# Minibinder substitutions against a STAS domain

A tyrosine, with its broad ring and polar hydroxyl, sat among leucines and an isoleucine on a largely helical face of the target, a STAS domain-containing protein from Pseudomonadota. Variants of a 94-residue minibinder were ranked against this protein. All structures and outcomes were computed by modelling, and none was measured in an assay.

Target sequence: MIVLDGSTLRVTAPMVIANAKELLIAGQEKLAAGSGTLQVDLAAVTAVDSSALTVLFAWMRRLQAQGRSLSIVAPPASLLSLAELYGISDLLPLA

Starting binder sequence: GRYRVKILKFANGEEVKPTILRAVAKILDDGRIKGILLLFKDKNGEEGYVAGNVIEDIDSEKKIYKLGFADSEILEKLTGSSENEYIIIQLEPQ

Co-folded model of the target and the binder:
């Protein structure tokens, strides 16, 4: 569901409540080994719910604690719409 | 829509009054609330955001819902306890 390729973390599974805890844990594990700015590539993500924001924010917090940053590449339109609905579009670190 | 939030119960049965600055609900086509974003202040006064999914409609008329969260770290900042996995909330119109 997640592949780390250099400085790019590719999400290859839906970002929904049913798999969000597994996705979060798998990502945190990859973040422990990485360095520098992380690009999170969401091009393969076809479904999101509110848990997608939770996972992304958790990864952002983990990286920030390491002095690193996160950048979102190819966010699905549904993620952007959800962020707009919640009034938090400016909190998403878009590439 | 925007709401004021009253947290009624944590998973461990405790009742607390966290500082909730904003609550926004995702409303489905049939009018049910499916997800909620909370902006809150933690115990250190720092702002946090957490998105929760409605996993049970306890009383839709009174807007009482069971919220589940994927991130236990942020839930601990919200609730003050690492033992919680959900909260029960009531939404009030602002």
């Amino acid at each position: 569901m997640i592949v780390l390729d250099g400085s790019t973390l590719r999400v290859t599974a839906p970002m929904v409540i049913a798999n969000a805890k597994e996705l979060l844990i798998a990502g945190q594990e990859k973040l422990a080994a990485g360095s520098g700015t992380l690009q999170v590539d969401l091009a393969a993500v076809t479904a999101v719910d509110s848990s997608a924001l939770t996972v992304l924010f958790a990864w952002m917090r983990r990286l920030q604690a390491q002095g690193r940053s996160l950048s979102i590449v190819a966010p699905p339109a549904s993620l952007l719409s959800l962020a707009e609905l919640y009034g938090i579009s400016d909190l998403l670190p878009l590439a | 829509g925007r709401y004021r939030v009253k947290i009624l119960k944590f998973a461990n049965g405790e009742e607390v009054k966290p500082t909730i600055l904003r609550a926004v609900a995702k409303i489905l086509d049939d009018g049910r609330i499916k997800g909620i974003l909370l902006l809150f202040k933690d115990k250190n006064g720092e702002e946090g955001y957490v998105a929760g999914n409605v996993i049970e409609d306890i009383d839709s008329e009174k807007k009482i819902y069971k919220l589940g969260f994927a991130d236990s770290e942020i839930l601990e900042k919200l609730t003050g306890s690492s033992e919680n996995e959900y909260i029960i909330i009531q939404l009030e119109p602002q």

Every substitution was made in the binder, and each design was compared with the parent sequence, meaning the best design up to that point.

## The central strands and nearby loops

Predicted affinity following p.Gly35Leu and p.Asp71Trp turned out lower. The pair added bulk to the third strand and replaced a loop acid with a large aromatic residue. Neither this design nor the starting binder could be placed reliably on the target, so contacts could not explain the loss. Both substitutions were dropped.

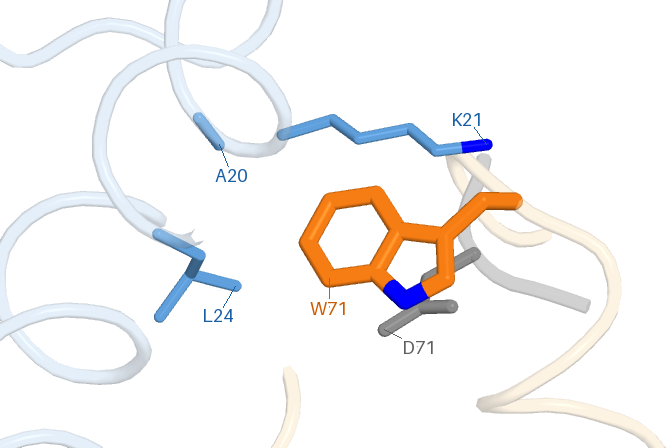
The p.Asp71Trp site, with the old binder laid onto the new pose, the old side chain in gray, the new one in orange, and target Ala20, Lys21 and Leu24 in blue. Dashes in these pictures mark polar contacts in a single prediction; the text counts only contacts that most of the models share.

With p.Lys26His, the binder was predicted to hold the target more firmly. The complex now had a well-defined arrangement, in which His26, on the binder's second strand, rested against target Leu82, Leu85 and Tyr86. A compact, mostly neutral ring probably suited this hydrophobic patch better than a charged lysine. This design became the parent sequence.

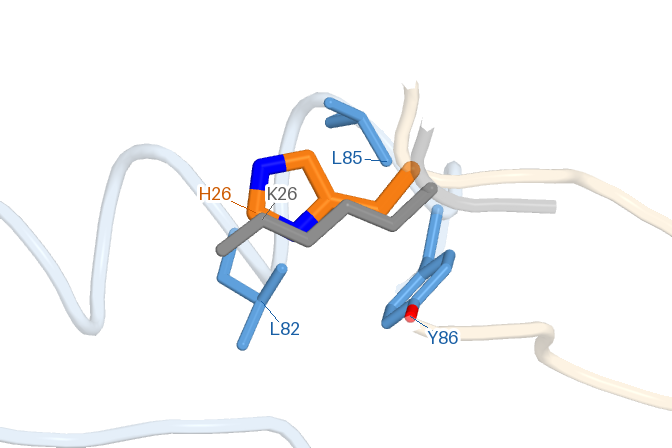
The p.Lys26His substitution beside target Leu82, Leu85 and Tyr86.

The modelled outcome for p.Asp29Lys with p.Gly48Tyr, relative to the parent sequence, was a gain. Loop position 29 had no lasting contact in either form, whereas Tyr48 on the fourth strand reached target Arg61, which the glycine had not. Binder Arg22 also gained a hydrogen bond to the backbone of target Tyr86, binder Tyr49 met target Ile88, and binder Asp71 left target Thr54. Aromatic packing on arginine was a plausible cause, but neither substitution was tested alone. Both were carried forward.

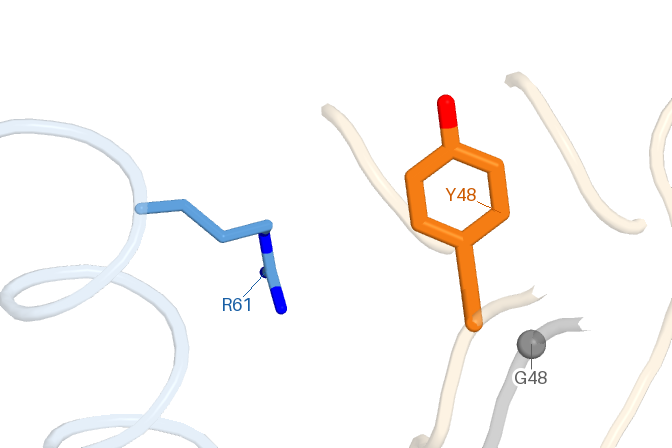
The p.Gly48Tyr substitution beside target Arg61.

Computed affinity after p.Asp71Glu came out lower. Either acid in this binder loop lay against target Leu24 and formed a salt bridge with target Arg61, so the contacts left the difference unexplained. The longer, more flexible glutamate may have been costlier to hold in place. Asp71 stayed.

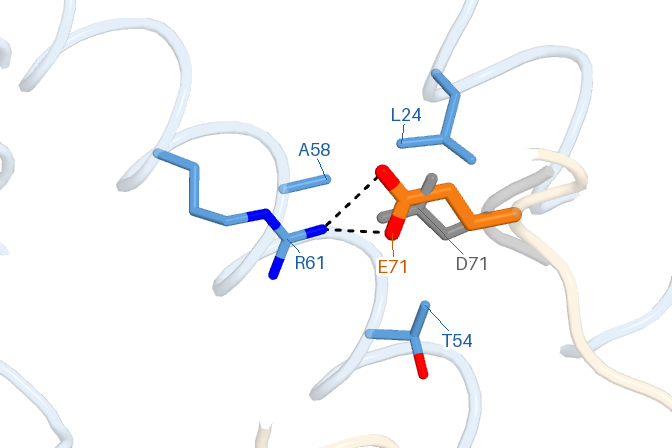
The p.Asp71Glu substitution with target Leu24, Thr54, Ala58 and Arg61.

With p.Phe69Ile, the modelled binder held the target far more firmly. The loop phenylalanine had only grazed target Lys21, and isoleucine made no persistent contact. Elsewhere, binder Ala51 settled against target Leu53, binder Glu73 switched its salt bridge from target Arg62 to Arg61, and binder Asp71 lost touch with target Leu24. The benefit therefore seemed indirect, perhaps because a smaller side chain let neighbouring parts seat better. Ile69 entered the parent sequence.

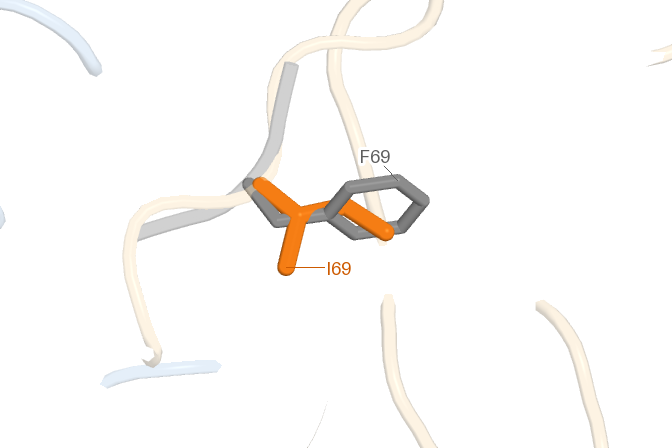
The p.Phe69Ile site, with no target residue close enough to be drawn.

## The Tyr86 patch and the Arg61 helix

Against the parent sequence, the predicted result of p.Leu37Pro was a large loss. Leu37, on the third strand, had nestled against target Tyr86 and Ile88, and with proline the binder no longer had a dependable placement. Proline lacks a backbone amide hydrogen and restricts backbone angles, so it probably distorted the strand. The substitution was discarded.

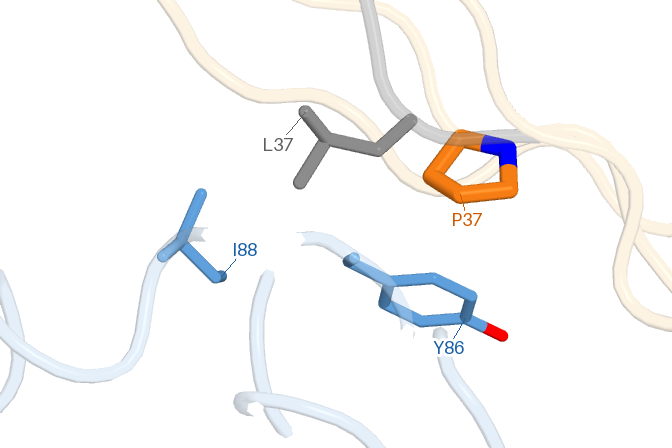
The p.Leu37Pro substitution beside target Tyr86 and Ile88.

Expected affinity following p.Glu73Ala was lower. Glu73, in the binder's first helix, had formed a salt bridge with target Arg61, while the short, neutral alanine found no stable partner. The missing charge pair was the likely cause, and Glu73 was retained.

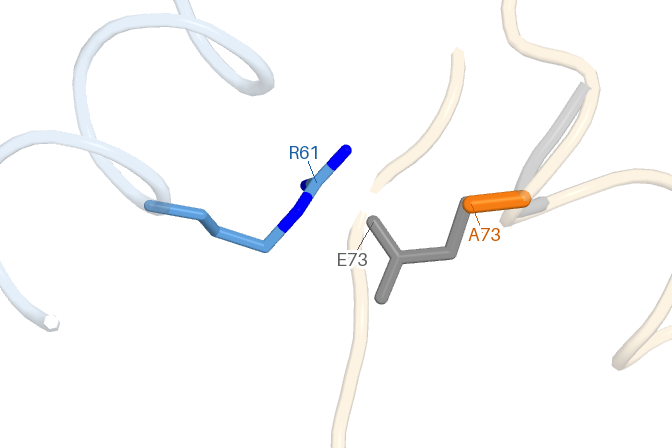
The p.Glu73Ala substitution beside target Arg61.

Carrying p.Asp71Phe, the binder gripped the target far less firmly in the prediction. Position 71 exchanged its salt bridge with target Arg61 for packing against target Lys21. Binder Glu46 picked up a bridge to that arginine, but binder Ala51 and Ala70 parted from target Leu53 and Ala20, respectively, and binder Asn53 lost its hydrogen bond to the backbone of target Ser51. The ring appeared to unsettle the interface well beyond its own loop. Asp71 was kept.

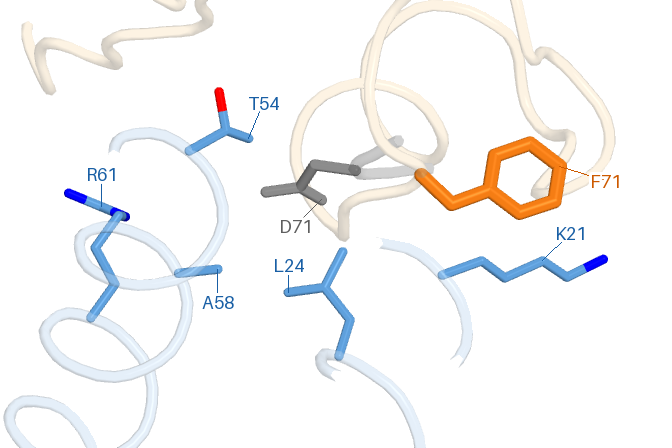
The p.Asp71Phe substitution with target Lys21, Leu24, Thr54, Ala58 and Arg61.

The computed outcome for p.Leu37Gln, compared with the parent sequence, was a loss. Glutamine still touched target Tyr86 and Ile88, but its polar amide presumably matched them less well than leucine did. The penalty was smaller than for proline, consistent with glutamine being easier to accommodate in a strand. Leu37 remained.

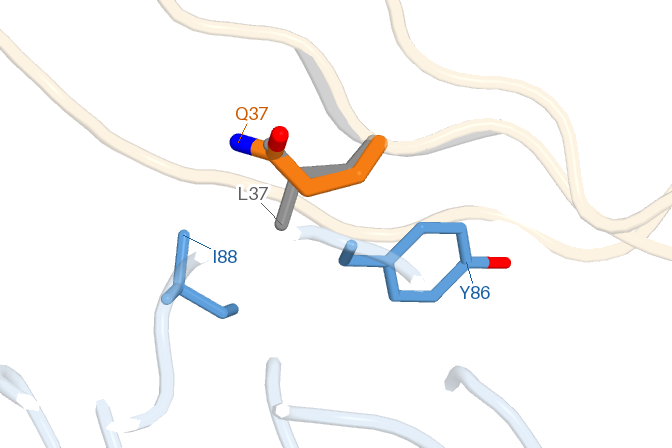
The p.Leu37Gln substitution beside target Tyr86 and Ile88.

Predicted affinity following p.Ile74Lys turned out far lower. Ile74, in the binder's first helix, had leaned on target Arg61, and lysine brought a second positive charge close to it. Binder Tyr48, Ala51 and Ala70 also lost their respective contacts with target Arg61, Leu53 and Ala20. Repulsion may have compounded the loss of a well-fitting hydrophobic side chain. The design was set aside.

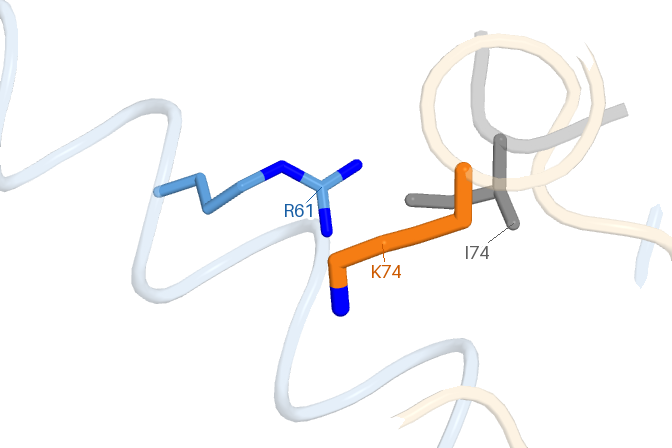
The p.Ile74Lys substitution beside target Arg61.

With p.His26Leu, the binder was expected to hold the target about as firmly. Leucine covered target Leu85 and Tyr86, as histidine did in the parent sequence. Together with the earlier lysine, this suggested that the position needed a largely uncharged packing group, with no special requirement for a ring. His26 was retained.

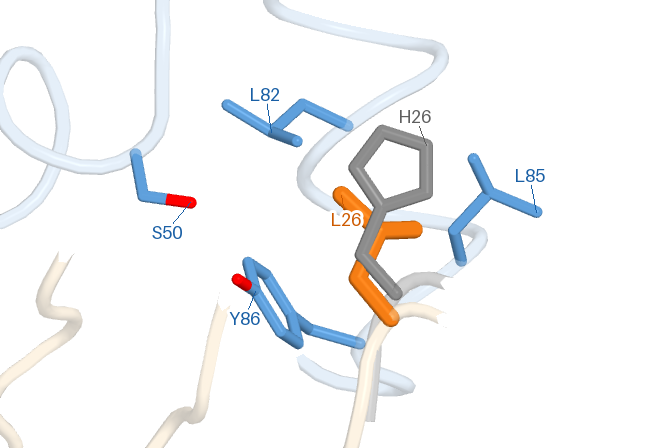
The p.His26Leu substitution with target Ser50, Leu82, Leu85 and Tyr86.

For p.Ile74Trp, the modelled comparison with the parent sequence showed a large loss. Despite its size, tryptophan only brushed target Arg61. Binder Glu73 lost its salt bridge to that arginine, and binder Ala51 came away from target Leu53. Hydrophobicity alone was apparently insufficient without a compact shape, and Ile74 stayed.

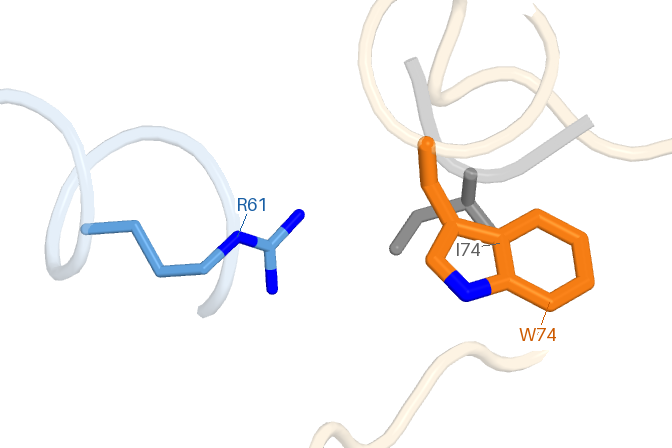
The p.Ile74Trp substitution beside target Arg61.

## The fourth strand and the surrounding rim

Computed affinity after p.Ala51Arg was far lower. Ala51, on the fourth strand, had fitted against target Ser50 and Leu53 while its backbone hydrogen-bonded to target Thr54. With arginine, no trustworthy arrangement of the complex emerged. Such a close backbone approach probably left no room for a long, charged side chain, and alanine was kept.

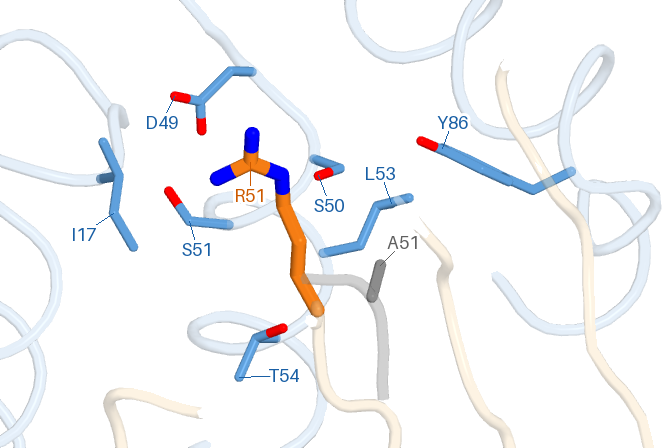
The p.Ala51Arg substitution with target Ile17, Asp49, Ser50, Ser51, Leu53, Thr54 and Tyr86.

With p.Ala70Val and p.Ile74Glu together, the binder was predicted to hold the target far less firmly. Loop residue Val70 kept the contact with target Ala20 and added target Thr54, while Glu74 still lay against target Arg61 and added a salt bridge to it. These apparently favorable contacts did not explain the result. Crowding at position 70 or the loss of isoleucine at 74 could have contributed, but their effects could not be separated. Neither substitution was kept.

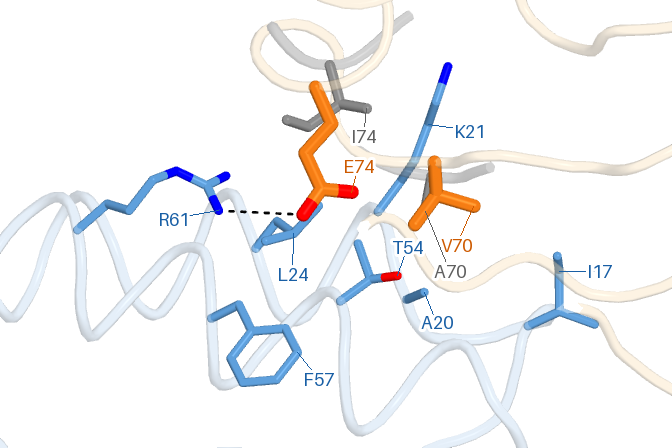
The p.Ala70Val and p.Ile74Glu substitutions with target Ile17, Ala20, Lys21, Leu24, Thr54, Phe57 and Arg61.

The predicted outcome for p.Phe10Asn, set against the parent sequence, was a gain. Neither residue at this loop position engaged the target consistently, although binder Asp71 regained its packing against target Leu24. Any effect was presumably indirect, and its mechanism was unclear. Asn10 was carried forward.

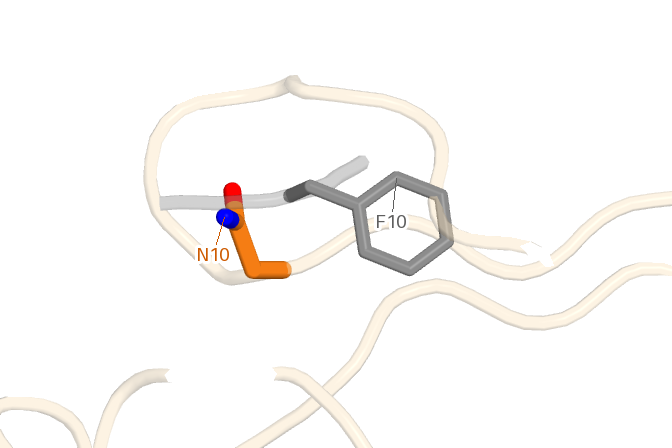
The p.Phe10Asn site, with no target residue near enough to be drawn.

Modelled affinity following p.Glu47Ser was essentially unchanged. Although position 47 shared a strand with several interface residues, neither glutamate nor serine kept up a contact with the target, which probably explained the tolerance. The parent sequence retained Glu47.

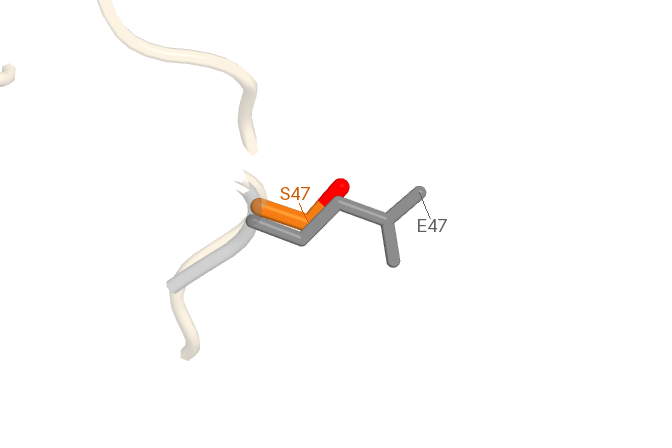
The p.Glu47Ser site, with no target residue close enough to appear.

With p.Tyr49Thr, the computed hold on the target was less firm. Tyr49, on the fourth strand, had spanned target Phe57, Ile88 and Leu91, whereas threonine reached only Phe57. Threonine generally suits strands, but it seemed too short to cover this hydrophobic surface. Tyr49 stayed.

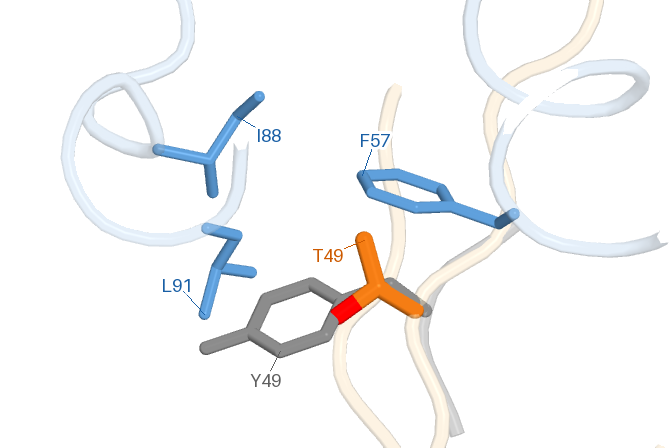
The p.Tyr49Thr substitution beside target Phe57, Ile88 and Leu91.

## The whole interface

The best design overall carried p.Phe10Asn, p.Lys26His, p.Asp29Lys, p.Gly48Tyr and p.Phe69Ile. It ranked far above the starting binder in predicted binding, and its interface was modelled with confidence.

Final binder sequence: GRYRVKILKNANGEEVKPTILRAVAHILKDGRIKGILLLFKDKNGEEYYVAGNVIEDIDSEKKIYKLGIADSEILEKLTGSSENEYIIIQLEPQ

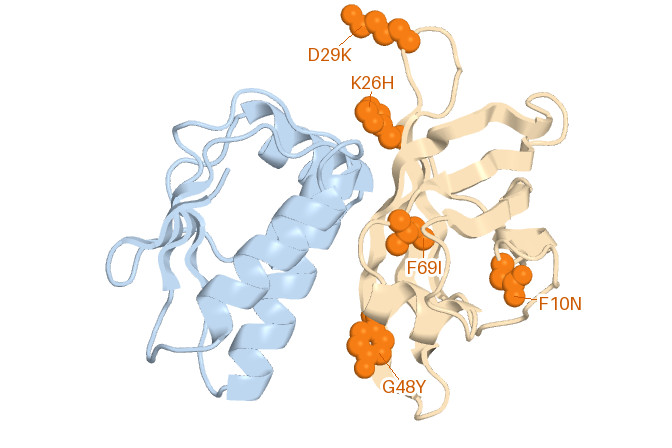
The whole final complex, with the target in pale blue, the binder in pale orange and the side chains that differ from the start as orange spheres.

Around target Tyr86 and Ile88, the predictions favored uncharged packing: histidine or leucine at binder position 26, leucine at 37, and a large aromatic residue at 49 that extended to target Phe57 and Leu91. Near target Ser50 and Leu53, they favored a small residue at binder position 51. Binder Val24 and the Ile36 backbone also met target Tyr86, binder Asn53 hydrogen-bonded to target Asp49 and Ser51, and binder Glu85 paired with target Lys21, though these positions were never varied.

Around target Arg61, the preferred arrangement combined salt bridges from binder Asp71 and Glu73 with packing from a compact Ile74, alongside Tyr48, whose own contribution was not isolated. Away from direct contact, isoleucine at 69 and asparagine at 10 were each favored over phenylalanine. The predictions argued against lysine at 26, proline or a polar amide at 37, a short side chain at 49, a long charged one at 51, a longer acid or an aromatic ring at 71, loss of the acid at 73, and positive charge or extra bulk at 74.